Minibinder design against a bacterial CTP pyrophosphohydrolase

Target sequence: MIFVALAILEQDGRFLMQLRDDIPTILYPGVWGLFGGHLEAGESPEIGLKRELKEEINYEAPSLRYFRSYNDDNLSRYLYHVPLTVELEKLVQTEGQDLALLPPDAIRQGEYYSQKINQTRPLGKIHRQILLDFIELEL

Starting binder: QVRLTPEEREQIEQAFLAVVEAAAARGNEAALRRYRRKLAEAFARSRHIPNPDDRLAASYFYMFVK

The two are predicted to dock like this:
Amino acid sequence: MIFVALAILEQDGRFLMQLRDDIPTILYPGVWGLFGGHLEAGESPEIGLKRELKEEINYEAPSLRYFRSYNDDNLSRYLYHVPLTVELEKLVQTEGQDLALLPPDAIRQGEYYSQKINQTRPLGKIHRQILLDFIELEL
Amino acid sequence: QVRLTPEEREQIEQAFLAVVEAAAARGNEAALRRYRRKLAEAFARSRHIPNPDDRLAASYFYMFVK
Repeated sequence: MIFVALAILEQDGRFLMQLRDDIPTILYPGVWGLFGGHLEAGESPEIGLKRELKEEINYEAPSLRYFRSYNDDNLSRYLYHVPLTVELEKLVQTEGQDLALLPPDAIRQGEYYSQKINQTRPLGKIHRQILLDFIELEL
Repeated sequence: QVRLTPEEREQIEQAFLAVVEAAAARGNEAALRRYRRKLAEAFARSRHIPNPDDRLAASYFYMFVK
């Protein structure tokens, strides 16, 4: 069983997402996805998510609020709402091609324009559905 | 028992190399350290798997799934 913690990073009703590297041999290349990752051995979801946010974008999350868990055969995803309290210019991206704050209409459309690569790219299906669920239940 | 084709094995190995190479090309030392640590952890978590192809596939999953 693999455990993952993911952030619904939100600022003024918009959601921070990463455009994954467009490397054909990785999983889900070149799609918009959420920040987060695997929990290390003995790591709580809250501690793991804070570690991942610091590593991926150099963000010190001020608070985390549990939203929901999503479970597959060998994968459990813990989802947290995380307020984004800084401007995008303060973030330092360490992986991926771009980051952006996506409005709810982009989540519903399932794609968004990346300024860094001058292309429109889809959202990952599972992460899109998680955000649609959040919008429906919490906004 | 062979569980991966040569092409599948190559894809997995190239994925591990490609993320490191992309970080290096960007001059991103923090990303390089992160990917190397994640790769080491993925192999450590998979070392109990006896079949080498199953071990490689599990390491790939640990490395890239969200």

All structures and binding effects described here are computed, not measured.

1. Introduced into the starting design, the first baseline, Q11E is predicted to preserve binding. Glutamine and glutamate in helix 1 both rest against target T25, so the added charge apparently matters little. The baseline stays.

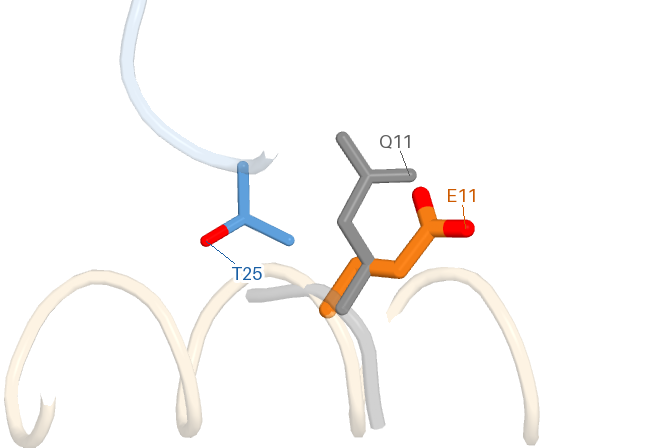
Q11E beside target T25, with the old side chain gray, the new one orange and target residues blue. Only one of the repeated predictions is pictured each time, with dashes for its possible hydrogen bonds; the description keeps to bonds found in a majority of the models.

2. Carrying A30E/R34L in helix 2, the design is predicted to bind more weakly than the baseline. A30 grazes target T94, while E30 finds no lasting partner. R34 forms salt bridges with target E52, E55, E56 and E95, whereas L34 only packs against E55. Leucine may suit this acidic patch poorly, but the two effects cannot be separated. Neither substitution is kept.

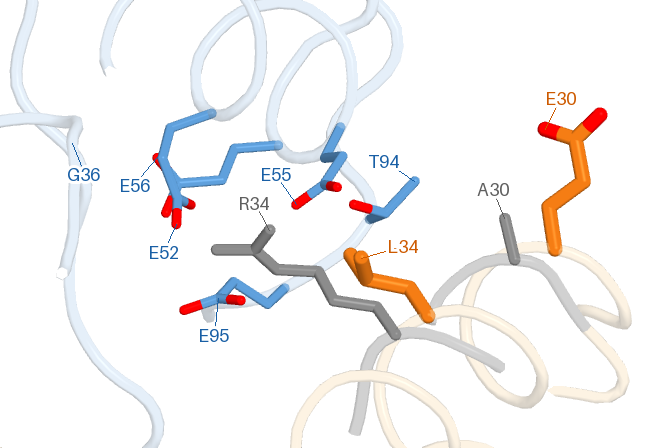
A30E/R34L near target E52, E55, E56, T94 and E95.

3. For R37E, predicted binding worsens. R37 in helix 2 pairs with target E40 and E55, despite lying near target R51. E37 makes no stable contact, plausibly because those glutamates repel it, and helix 1 also loses contacts with target T25. R37 stays.

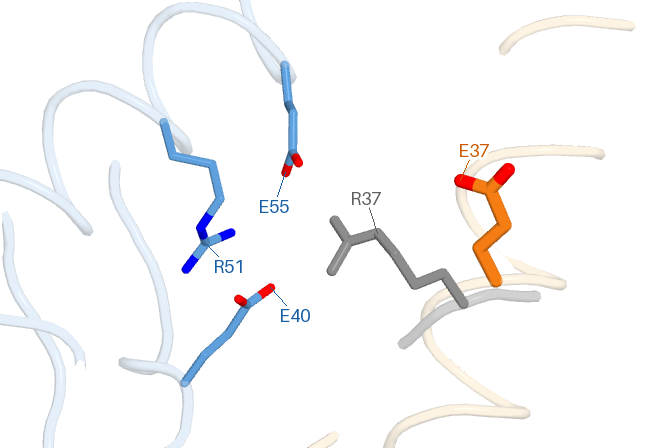
R37E with target E40, R51 and E55.

4. With A18I/N28H, the modelled interaction is weaker than the baseline's. A18 in helix 1 sits against target I23, and N28 in the following loop hydrogen-bonds to the backbone of target T94. The variant cannot be placed reliably, so crowding by either larger side chain is only a guess. Both substitutions are dropped.

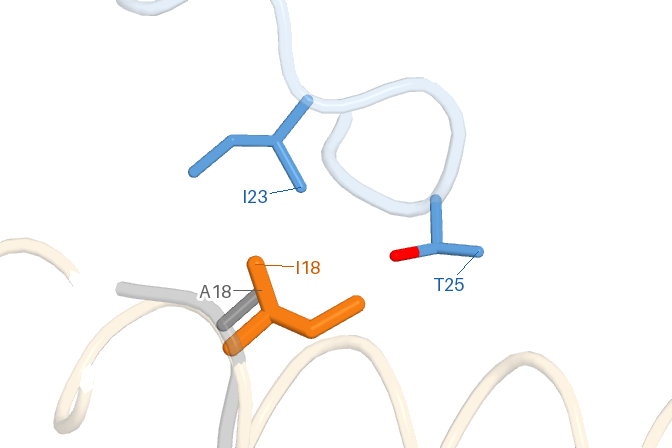
A18I near target I23 and T25.

5. The model says F61Y/K66D greatly weakens the interface. F61 in helix 3 packs against target I2. The binder's last residue, K66, forms salt bridges with target E56 and E95 and hydrogen-bonds to the backbone of target G36. No dependable pose emerges for the variant. Aspartate would face two like charges, though the tyrosine could also contribute. The baseline stands.

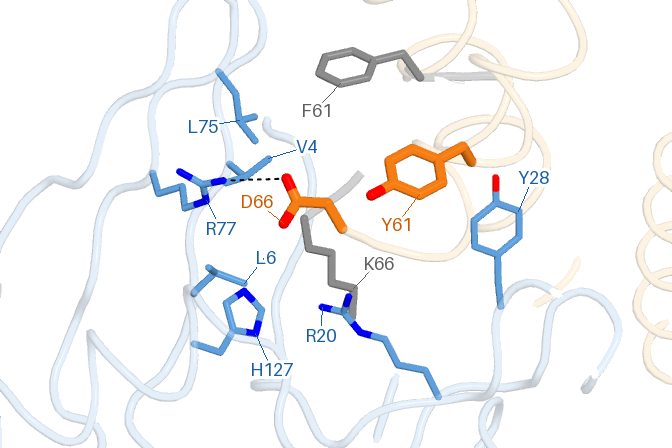
F61Y/K66D among target V4, L6, R20, R77 and H127.

6. R34H seems to help predicted binding. Histidine gives up the arginine's salt bridges, instead packing against target T94 and hydrogen-bonding to target E95. It also removes a positive charge close to target R51. A compact polar ring may fit better here, and lost salt bridges alone now look an unlikely explanation for trial 2. This design becomes the baseline.

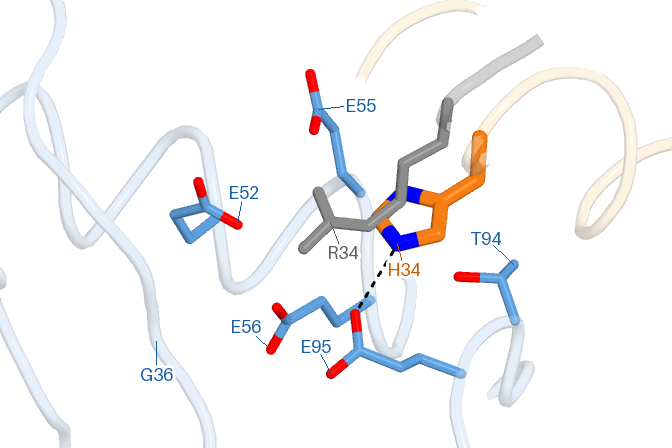
R34H with target E52, E55, E56, T94 and E95.

7. Built into the baseline, V19I/E41R tightens predicted binding. In helix 1, V19 only brushes target I23 and I26, while I19 packs against target D21 and I23. In helix 2, E41 lies beside the like-charged target E40, whereas R41 forms salt bridges with target E40 and E55, although target R51 is nearby. Turning repulsion into attraction is an appealing explanation, but the added packing may count too. Both substitutions carry forward.

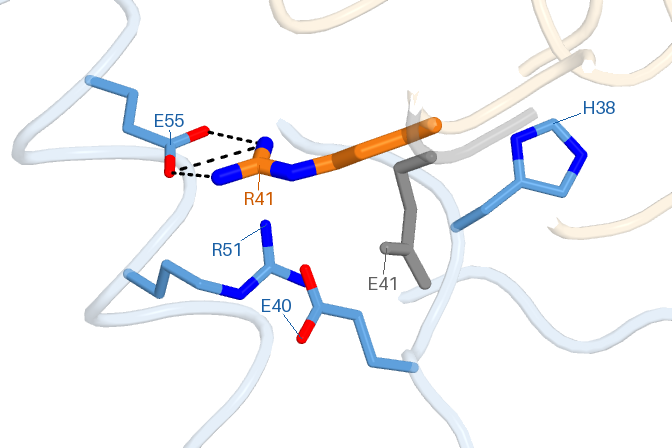
E41R with target H38, E40, R51 and E55.

8. Carrying I19D/F64Y, the design is expected to be a far weaker binder than the baseline. I19 lies against target D21 and I23, and F64 in helix 3 against target I26 and L27. The variant has no trustworthy pose. Aspartate could repel D21, and a hydroxyl could sit badly among the nonpolar residues, but neither is tested alone. Both are discarded.

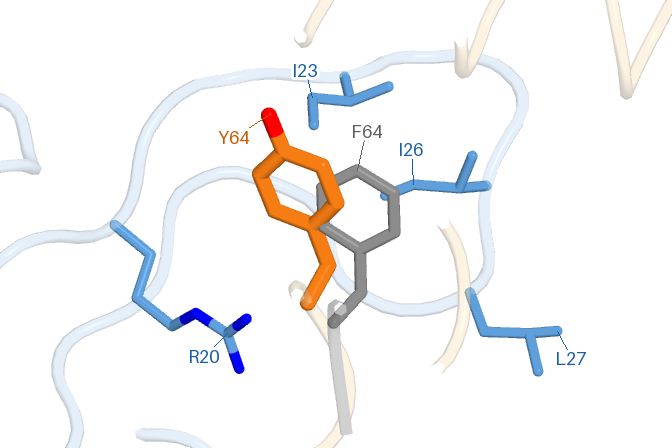
F64Y with target R20, I23, I26 and L27.

9. For R26P, predicted binding worsens sharply. R26 in helix 1 forms a salt bridge with target D21, while proline holds no steady contact. Binder contacts with target T25 and T94 also disappear. Proline lacks a backbone NH and may distort the helix, which would explain the wider losses. R26 stays.

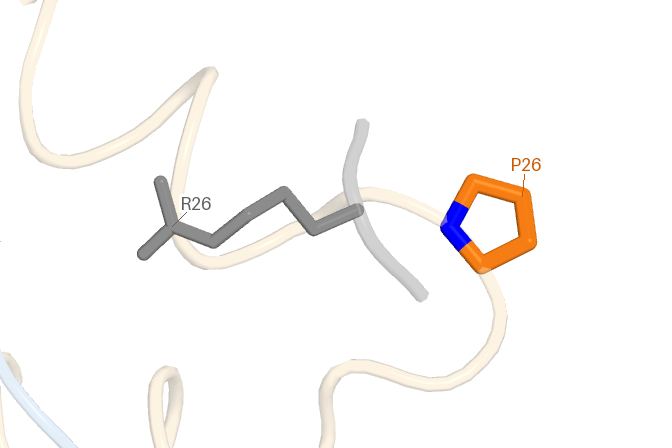
R26P, with the old binder laid onto the new pose and no target residue near enough to draw.

10. With Q11L, the modelled interaction roughly matches the baseline's. Leucine lies against target T25 just as glutamine does, and a more hydrophobic side chain apparently adds nothing at this light contact. Q11 is retained.

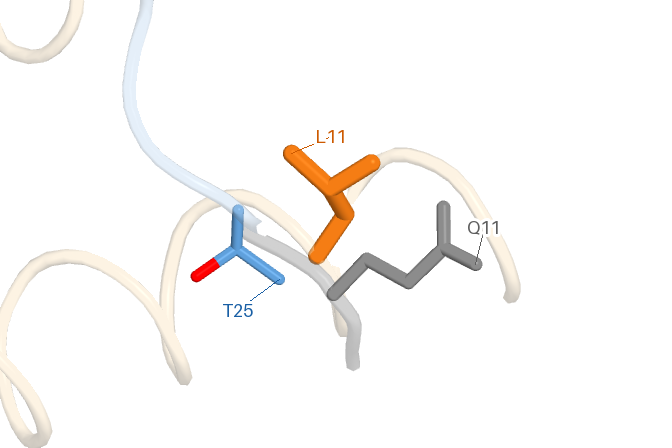
Q11L beside target T25.

11. The model says Y62P severely weakens the interface. Y62 in helix 3 packs against target I2 and H38, and its backbone hydrogen-bonds to H38. The variant yields no reliable placement. Proline removes the aromatic ring and constrains the backbone, either of which could be responsible. Y62 stays.

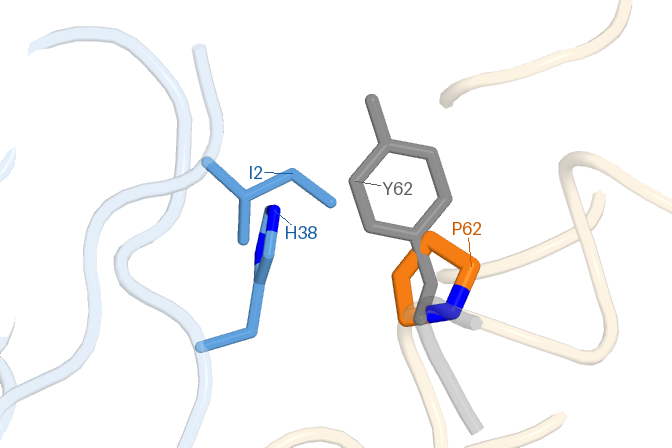
Y62P with target I2 and H38.

12. K38Q/K66L seems to hurt predicted binding badly. K38 in helix 2 pairs with target E95, and K66 with both target E56 and E95. The variant's position on the target is uncertain. Losing two positive charges at this acidic site is a plausible cause, though this trial cannot divide the blame. Both lysines stay.

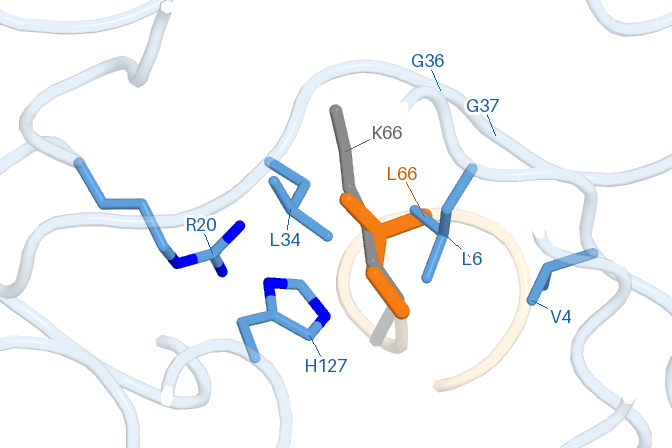
K66L near target V4, L6, R20, G36 and H127.

13. Introduced into the baseline, I19V/R45Q is predicted to tighten binding. Position 19 returns to valine, which only skims target D21, I23 and I26. In helix 2, R45 by now hardly reaches target L39 and E40, whereas Q45 packs against E40. A shorter, neutral side chain may settle more easily next to binder R41, but neither substitution is isolated, and several contacts lost elsewhere leave the gain only partly explained. This is the new baseline.

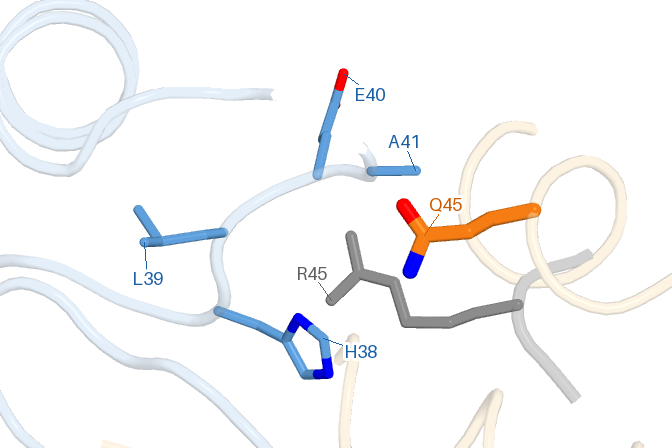
R45Q with target H38, L39, E40 and A41.

14. Carrying A15S, the design is predicted to bind more weakly than the baseline. A15 in helix 1 packs against target T25 and hydrogen-bonds to it through its backbone. Serine keeps the packing but loses the bond, perhaps because it is more polar and less favorable in a helix. A15 stays.

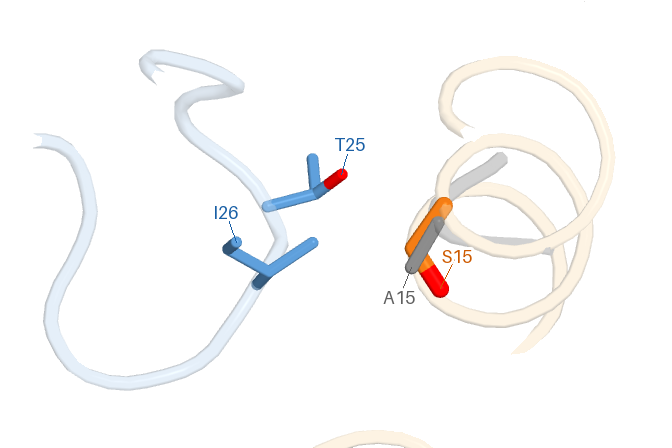
A15S with target T25 and I26.

15. For H34Y, predicted binding worsens. Tyrosine keeps the histidine's packing against target E55, T94 and E95 and its hydrogen bond to E95, and also reaches target E56. The contacts do not explain the decline, though the larger ring may fit less comfortably. H34 stays.

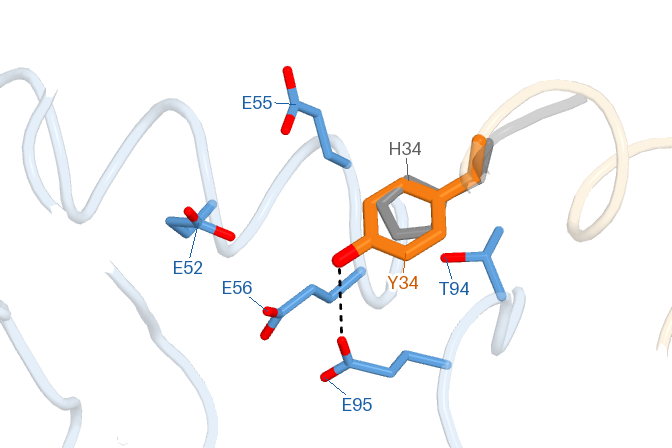
H34Y with target E52, E55, E56, T94 and E95.

16. With Q11R/A15S, the modelled interaction is much weaker than the baseline's. Both positions leave target T25, with R11 moving to target P24 and S15 to target I23. Binder R26 loses its salt bridge with target D21, and binder Y60 its hydrogen bond to the T25 backbone. A15S alone costs less, so arginine appears to add to the damage, at least in this pairing. Neither is kept.

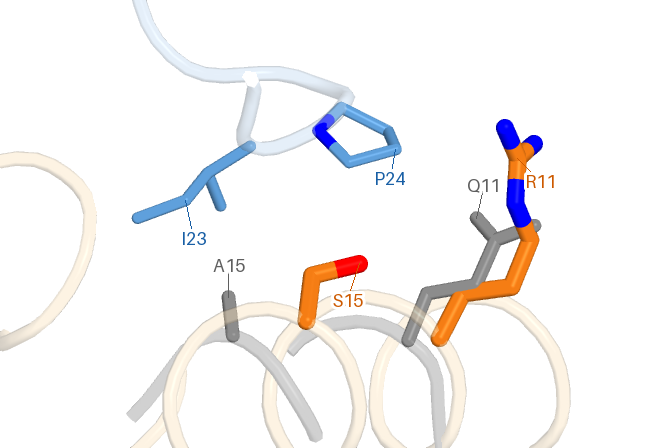
Q11R/A15S near target I23 and P24, with the old binder laid onto the new pose.

17. The model says K66L greatly weakens the interface. Leucine packs against target R20, Y28 and H127 and keeps a backbone hydrogen bond to target R77. However, it loses the salt bridges with target E56 and E95 and the hydrogen bonds to target G36 and H127. Nonpolar packing seemingly cannot replace this polar network, and the substitution could by itself account for trial 12. K66 stays.

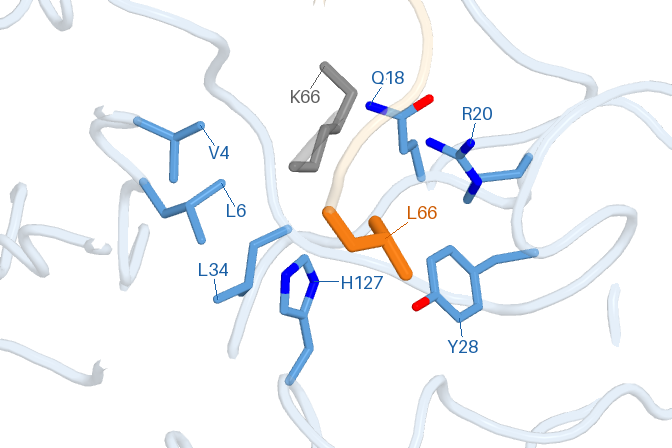
K66L with target Q18, R20, Y28 and H127.

The best design overall comes from trial 13. It differs from the start by R34H/E41R/R45Q and is predicted to bind far better, with a confidently modelled interface.

Final binder: QVRLTPEEREQIEQAFLAVVEAAAARGNEAALRHYRRKLARAFAQSRHIPNPDDRLAASYFYMFVK

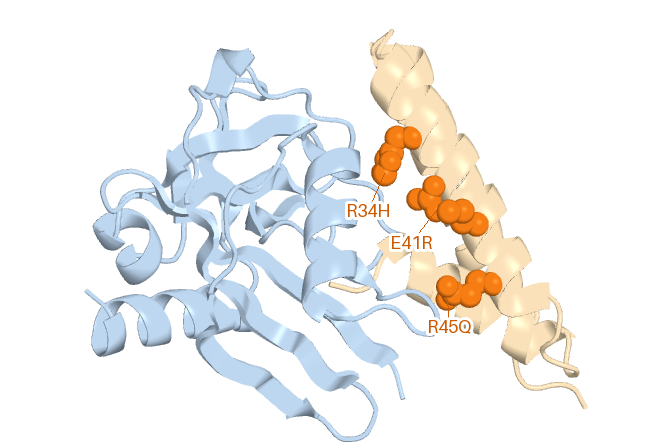
The final complex, with the target pale blue, the binder pale orange and side chains that differ from the start as orange spheres.

The predictions favor a binder that answers the target's acidic residues with well-placed positive charges. The clearest cases are binder K66, reaching target E56 and E95, and binder R26, facing target D21. Arginine also beats glutamate at binder position 37, near target E40 and E55. Binder R41 and Q45 both meet target E40, though each arrives alongside another substitution. Charge is not preferred everywhere: at binder position 34, beside target T94 and E95, histidine does better than arginine or tyrosine.

Against the target loop from I23 to L27, the models favor alanine at binder position 15, while position 11 accepts glutamine, glutamate or leucine. Binder helix 3 supplies aromatic packing, with F61 on target I2 and L27, Y62 on target H38 and E40, and F64 on target I26 and L27. The predictions argue against proline at binder positions 26 and 62, acidic side chains facing the target's acidic patches, and trading the terminal lysine's polar bonds for hydrophobic contact.